Interviewer: How does a nanobody grip a largely helical surface where small alanines and glycines lie among leucines, glutamates and the occasional aromatic ring? That is the problem posed by this site on a DUF3168 domain-containing protein from Alphaproteobacteria.

The target: MEEELLALLSGAVAWRVSWGALGEDDSLPRAAIYRQGGERDHTMRGPAGMTSRVQIDCYGKTFAEAIGASRALRQALEGYRGGVILGAFLKSVRDDLPEDVGPLRRVSMIFSVVHRD

The starting nanobody: QVQLVESGGGLVQAGGSLRLSCAASGRIFSYTIMGWFRRAPGKEREFVATILSYGDRTFYTDSVKGRFTISRDHAKNTVSLQMNSLRPEDTAVYYCAAIEVLRSGSQFTAEYYWGQGTRVTVSA

Predicted structure:
């Protein structure tokens, strides 16, 4: 799931999307992807699927830039189906000031991503 | 080492069409993302269109939607950009890009490969 998710989001925008905060790119906007956890789906017939909680943090110089970044990635991920990803659902959105990034603005999204093993 | 070679640029009048092509050679794995970026004079590079290997998903910047079409030929390992209804604001150097998502242990990284660019000039 991870490779496909990074490829999808990286292909949808002109700016950097990374898996985790690797810290090599200061350009804005940018986004980082984190897996928060997952549960096996016991209601599927045959081999069980998974539902993973995925956090996507979008950063900008202003909230308008961070919001724009979050909307671009949401548009790419919602309704996407391919490879092993069966679907994705936005669960929450939060506007934050990250403690360690000074004047940057952050919009954090949590998705439930339904996928095969 | 991956090499990307662009072709098809040139001078065209507004309303006209061009077709850009990009051939990938060297280490030929299934690239995860291929596409086109452009740089207009005095501006930063922006994405134009990309295509993923997963389900052949395509993305376009808003200003080119409905006018440009990206396509990929897996057998020839090429990507093409059909540019219709060209406008003077489409004038730029167009760069082919290939992006491969690699797994190393528990980490996932994107490796970027760039062509040298092909100039497109759209006259009023």
């Amino acid at each position: 799931m991870e490779e496909e998710l990074l490829a999808l989001l990286s292909g949808a925008v002109a700016w950097r999307v990374s898996w985790g905060a690797l810290g090599e790119d200061d350009s804005l906007p940018r986004a980082a992807i984190y897996r928060q956890g997952g549960e096996r789906d016991h209601t599927m017939r045959g081999p069980a699927g998974m539902t993973s909680r995925v956090q996507i943090d979008c950063y900008g110089k202003t909230f308008a830039e961070a919001i724009g970044a979050s909307r671009a990635l949401r548009q790419a991920l919602e309704g996407y189906r391919g490879g092993v990803i069966l679907g994705a659902f936005l669960k929450s959105v939060r506007d934050d000031l990250p403690e360690d990034v000074g004047p940057l603005r952050r919009v954090s999204m949590i998705f439930s991503v339904v996928h095969r093993d | 080492q991956v090499q990307l070679v662009e072709s098809g640029g040139g001078l065209v009048q507004a309303g006209g069409s061009l077709r850009l092509s990009c051939a990938a050679s060297g280490r030929i794995f299934s690239y995860t993302i291929m596409g086109w970026f452009r740089r207009a004079p005095g501006k930063e590079r922006e994405f134009v269109a990309t295509i993923l290997s997963y389900g052949d998903r395509t993305f376009y910047t808003d200003s080119v939607k409905g006018r440009f079409t990206i396509s990929r030929d897996h057998a020839k390992n090429t990507v093409s950009l059909q540019m219709n209804s060209l406008r003077p604001e489409d004038t730029a150097v167009y760069y082919c890009a290939a992006i491969e998502v690699l797994r190393s242990g528990s980490q996932f990284t994107a490796e970027y490969y760039w062509g040298q660019g092909t100039r497109v000039t759209v006259s009023a």

Designer: Every structure and binding outcome here is computed, and nothing is measured. Numbering runs sequentially along each chain, without an antibody scheme. Substitutions are always in the binder, and each variant is built on and compared with the reference, the best design so far.

Interviewer: What comes of Ile28 to Thr in CDR1, with Val101 to Pro and Phe108 to Tyr in CDR3?

Designer: It scores below the starting design. Val101 originally rests against target Glu3, Leu6 and Ala7, and Phe108 against target Glu2, Glu3 and Trp19, while Ile28 has no lasting contact. The variant cannot be placed reliably, so the cause stays open.

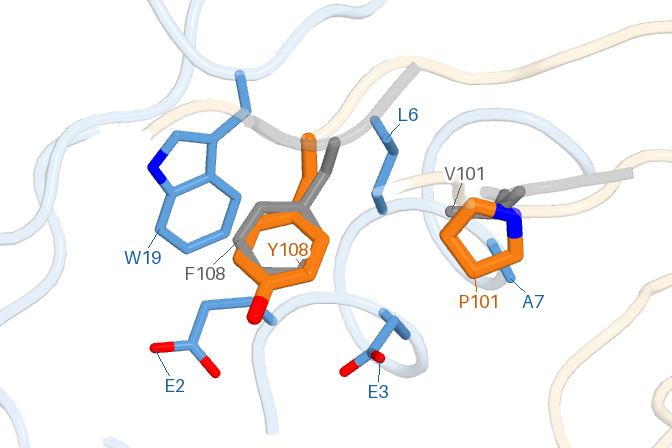
Phe108 to Tyr and Val101 to Pro near target Glu3, Leu6 and Trp19, with old side chains gray, new ones orange and target residues blue. In every panel, a dashed line is a polar contact in that particular model; the text goes by what most predictions agree on, which may be fewer bonds.

Interviewer: And Tyr54 to Phe, in CDR2?

Designer: It scores about level, so Tyr54 stays. Tyrosine touches target Glu4, and phenylalanine adds target Ala7 and Leu8 without any evident benefit.

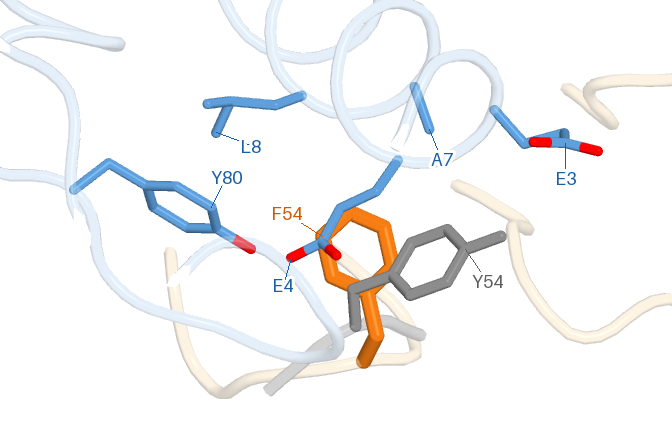
Tyr54 to Phe beside target Glu4, Ala7 and Leu8.

Interviewer: What about Arg103 to Tyr, in CDR3?

Designer: That is predicted to bind worse. Arginine only grazes target Glu3, and tyrosine finds no steady partner. A positive charge near this acidic patch may help even without close contact.

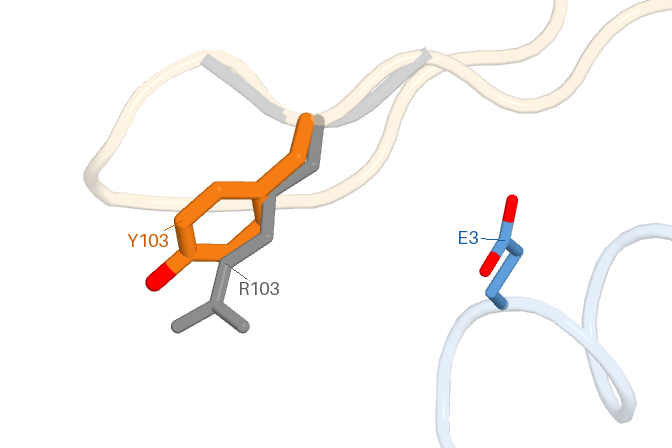
Arg103 to Tyr with target Glu3.

Interviewer: Tyr54 to His together with Phe108 to His?

Designer: The pair scores far below the reference. The original rings meet target Glu4 and the patch around target Trp19, respectively, and the variant has no dependable pose. Smaller, more polar histidines may cover those surfaces poorly.

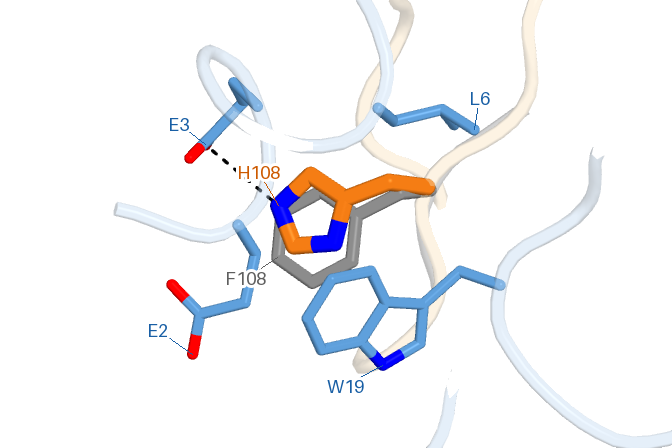
Phe108 to His among target Glu2, Glu3, Leu6 and Trp19.

Interviewer: How about Ile33 to Val in CDR1, with Phe108 to Leu and Thr109 to Tyr in CDR3?

Designer: This outperforms the reference in silico, and all three carry forward. Leu108 keeps phenylalanine's partners and adds target Leu6, perhaps because a branched side chain fits there better than a flat ring. Val33 retains target Ala7 but gives up Ser10 and Gly11, while Tyr109, like threonine, merely brushes target Leu6. Elsewhere, binder Arg103 gains a salt bridge to target Glu3, and binder Leu52 and Ile99 reach target Tyr80 and Ser10, respectively. No single substitution can take the credit.

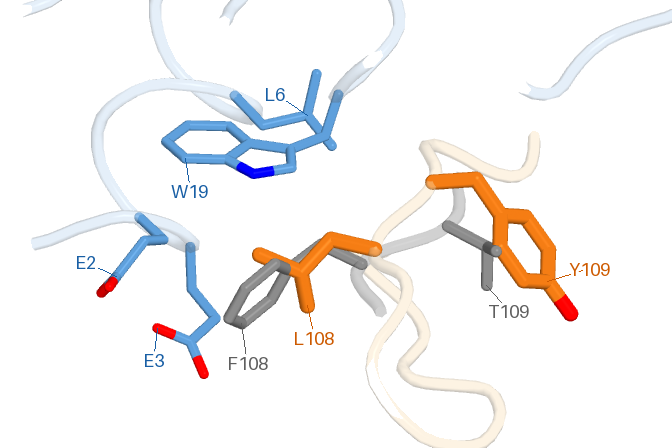
Phe108 to Leu and Thr109 to Tyr near target Leu6 and Trp19.

Interviewer: Arg57 to Thr in CDR2, with Ile99 to Glu in CDR3?

Designer: Predicted binding is far worse. Arg57 lies against target Tyr80 and Ile99 against target Ser10, but their replacements cannot be located with confidence. Shortening one side chain and partly burying a charge on the other could both be costly.

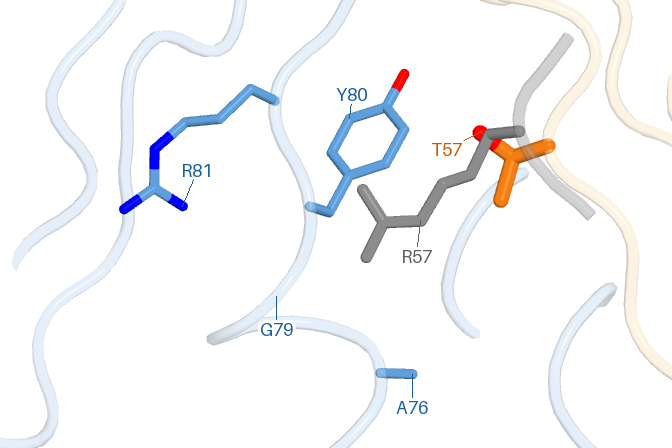
Arg57 to Thr near target Gly79 and Tyr80.

Interviewer: And Arg57 to Leu with Val101 to Met?

Designer: That variant underperforms in silico. Leu57 still meets target Tyr80, and Met101 keeps target Glu3, Leu6 and Ala7. Binder Leu108 even gains a backbone-to-backbone hydrogen bond with target Trp19, so the contacts do not explain the decline.

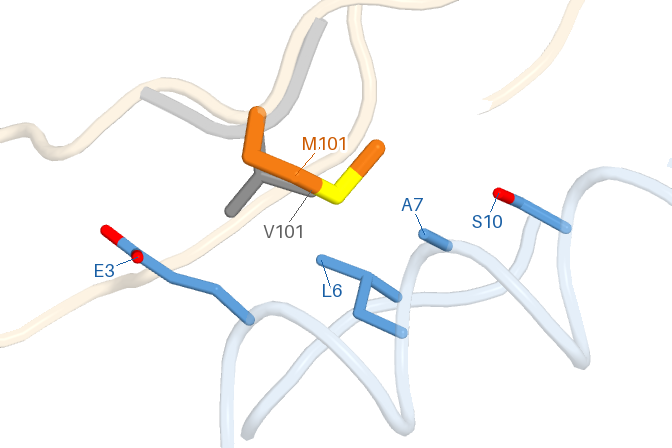
Val101 to Met beside target Glu3, Leu6 and Ala7.

Interviewer: What happens with Gly55 to Asn and Arg57 to Tyr, both in CDR2?

Designer: They score above the reference and are both kept. Where glycine has no steady contact, Asn55 hydrogen-bonds to target Tyr80. Tyr57 preserves the packing against that ring and adds a hydrogen bond to the backbone of target Gly79. Binder Tyr112 meanwhile trades a bond to the target's Ser10 backbone for contact with its Arg16. The new polar bonds plausibly anchor CDR2 to this target loop, though their contributions cannot be separated.

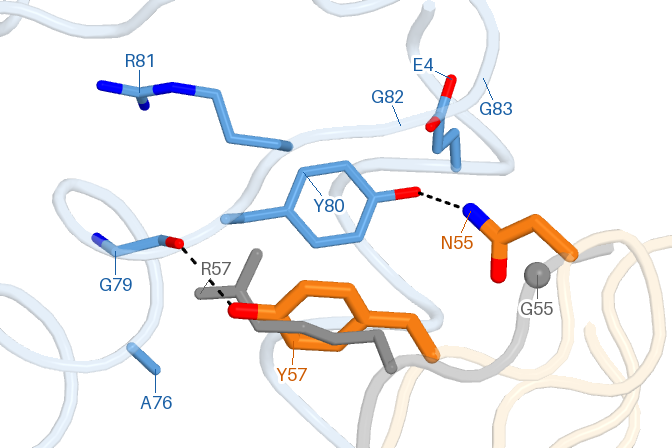
Arg57 to Tyr and Gly55 to Asn by target Gly79 and Tyr80.

Interviewer: Ile99 to Asn on its own?

Designer: It is predicted to bind worse. Packing against target Ser10 becomes a hydrogen bond. Binder Phe37 gains target Val13, but binder Phe47 loses target Ala14 and binder Tyr112 loses target Arg16. An amide must shed water to enter an interface, and the new bond may not repay that cost.

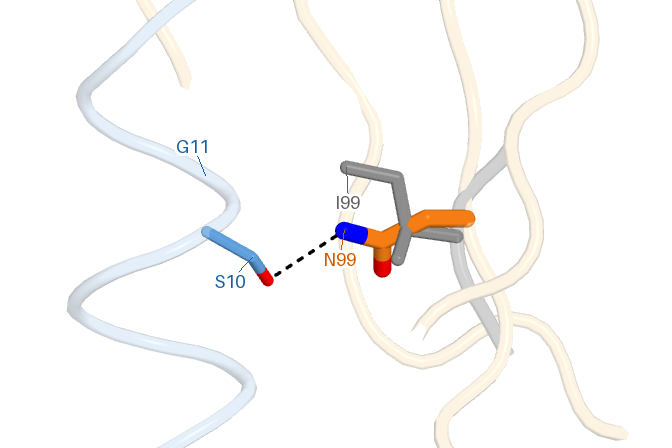
Ile99 to Asn beside target Ser10 and Gly11.

Interviewer: What does Phe59 to Tyr do in CDR2?

Designer: This variant is predicted to bind better and becomes the reference. The ring keeps target Ala12 and Ala76 but leaves Leu8, which binder Tyr57 now covers. Asp62 in the binder's framework gains a hydrogen bond to target Gln75, while binder Val33 and Phe47 lose contacts with target Gly11 and Ala14. The added hydroxyl shows no bond to the target, so I infer an indirect benefit through altered seating.

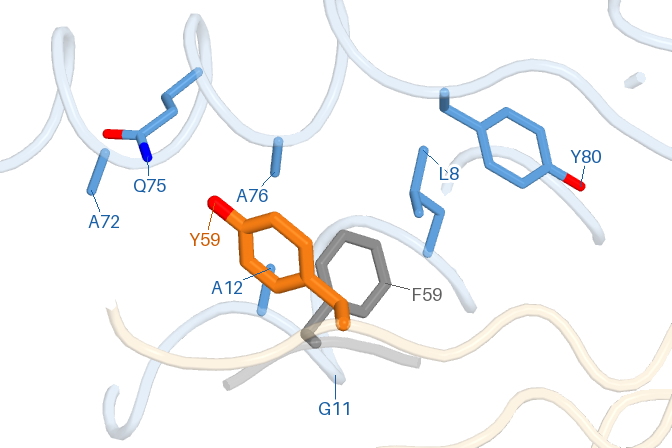
Phe59 to Tyr among target Leu8, Ala12, Gln75 and Ala76.

Interviewer: Ser30 to Arg and Thr32 to Ser in CDR1, plus Val101 to Pro?

Designer: Together they score below the reference. Neither CDR1 position holds the target before or after. Pro101 keeps target Glu3 and Ala7 but loses Leu6, although binder Tyr112 regains its bond to the target's Ser10 backbone. Lost packing or proline's constrained backbone could be responsible.

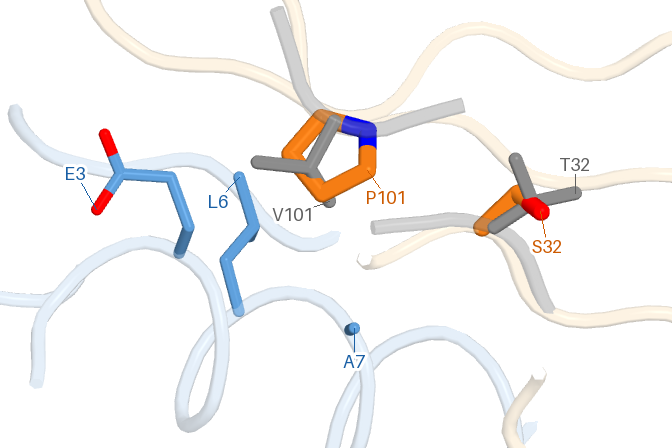
Val101 to Pro and Thr32 to Ser with target Glu3, Leu6 and Ala7.

Interviewer: Within CDR3, what of Val101 to Tyr, Arg103 to His and Ala110 to Asp?

Designer: They underperform by a wide margin in silico. In the reference, Val101 sits on the target helix, Arg103 pairs with target Glu3, and Ala110 skims target Leu6, Ser10 and Arg16. No trustworthy arrangement emerges for the variant, so crowding and a lost charge pair are only possible explanations.

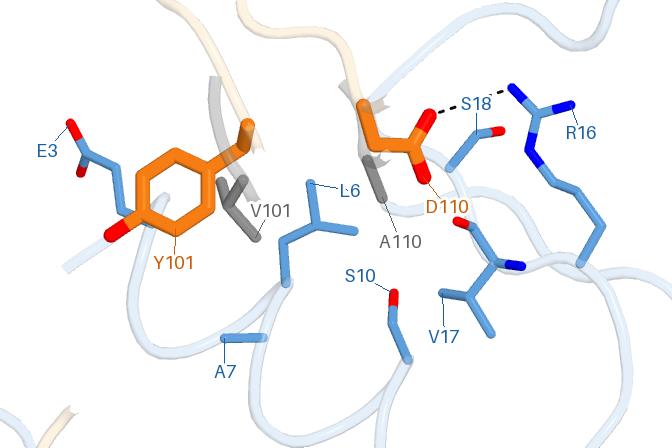
Val101 to Tyr and Ala110 to Asp near target Glu3, Leu6 and Arg16.

Interviewer: Tyr54 to Phe, Tyr57 to Arg and Ile99 to Leu?

Designer: Binding is expected to be worse. Phe54 keeps target Glu4 but lacks the contact tyrosine now makes with target Gly83. Arg57 retains target Tyr80 without Leu8 or the Gly79 bond, and Leu99 still meets target Ser10. Binder Asp62 also loses target Gln75. New packing elsewhere, on target Gly11, Ala14 and Gly82, apparently fails to compensate.

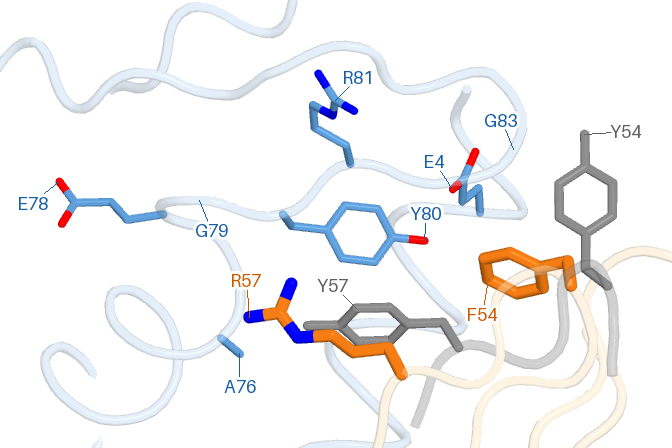
Tyr57 to Arg and Tyr54 to Phe near target Glu4, Gly79 and Tyr80.

Interviewer: How do Tyr57 to Glu and Tyr59 to Trp fare?

Designer: They score far below the reference. Glu57 touches only target Tyr80, and its carboxylate cannot donate a hydrogen bond as tyrosine can. Trp59 keeps target Ala76 and exchanges Ala12 for Leu8 and Tyr80, while binder Asp62 loses its bond to target Gln75. Either the charge or the bulk might unsettle CDR2.

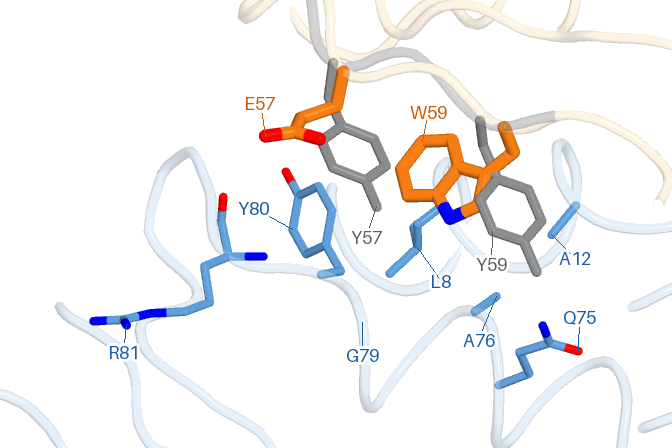
Tyr59 to Trp and Tyr57 to Glu among target Leu8, Ala76 and Tyr80.

Interviewer: And Asn55 to Ser, Tyr59 to Phe and Leu108 to Tyr?

Designer: In silico, this combination underperforms. Ser55 loses the hydrogen bond to target Tyr80, and Tyr108 misses target Leu6. Phe59 regains target Leu8 as binder Tyr57 leaves it, and the polar links to target Gln75 and Glu3 disappear. The penalty may be spread across several positions.

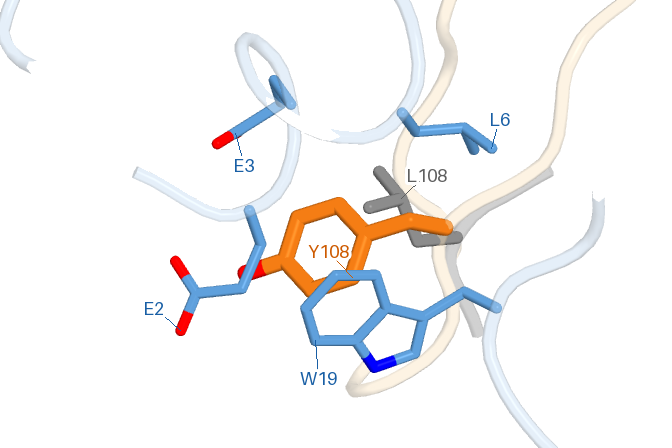
Leu108 to Tyr beside target Glu2, Glu3, Leu6 and Trp19.

Interviewer: What about Ser30 to Arg alone?

Designer: Predicted binding is essentially unchanged, and serine stays. Neither side chain engages the target consistently, which suggests this substitution is not the main problem in its earlier combination.

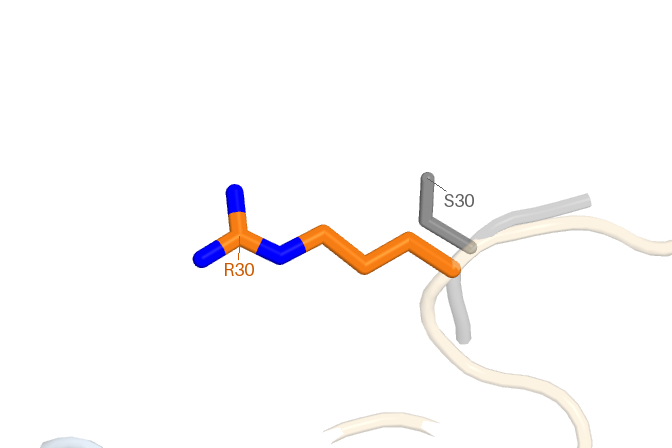
Ser30 to Arg, with no target residue close enough to draw.

Interviewer: Tyr54 to Phe with Tyr57 to Gly?

Designer: That pair is predicted to bind far worse. Gly57 gives up target Leu8, Gly79 and Tyr80. Phe54 swaps target Gly83 for Ala7, and binder Tyr59 shifts from target Ala12 to Leu8. Since Tyr54 to Phe alone is neutral in the starting design, removing the ring at 57 is the likelier cause.

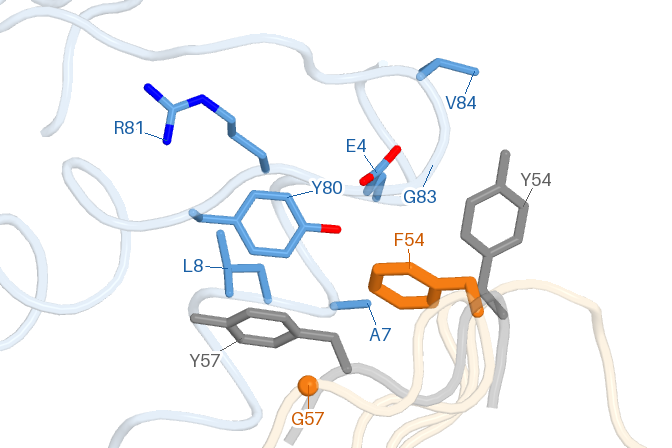
Tyr54 to Phe and Tyr57 to Gly near target Glu4, Leu8 and Tyr80.

Interviewer: Which design comes out best overall?

Designer: The one carrying Ile33 to Val, Gly55 to Asn, Arg57 to Tyr, Phe59 to Tyr, Phe108 to Leu and Thr109 to Tyr. It scores far above the start, with moderate confidence in its modelled interface.

Its sequence: QVQLVESGGGLVQAGGSLRLSCAASGRIFSYTVMGWFRRAPGKEREFVATILSYNDYTYYTDSVKGRFTISRDHAKNTVSLQMNSLRPEDTAVYYCAAIEVLRSGSQLYAEYYWGQGTRVTVSA

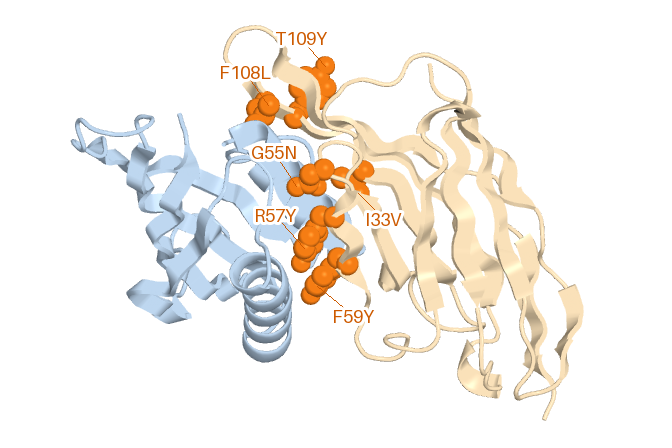
The final complex, with the target pale blue, the binder pale orange and side chains that differ from the start as orange spheres.

Interviewer: So what does this target want from a binder?

Designer: In CDR2, the predictions favor aromatic packing combined with hydrogen bonds: Asn55 and Tyr57 against the target's Gly79 and Tyr80, and Tyr59 over its Ala12 and Ala76. Of the retained substitutions, only Phe59 to Tyr shows its benefit in isolation. In CDR3, they favor moderately sized aliphatic side chains, with Ile99 against target Ser10 and Val101 and Leu108 around target Leu6, plus a positive Arg103 facing target Glu3.

They disfavor polar replacements at binder position 99 and, judging from combined substitutions, losing Tyr57, putting proline or larger residues at 101, or placing polar rings at 108. An extra contact or hydrogen bond is not enough by itself, and the favored designs add theirs while keeping most of the surrounding nonpolar packing.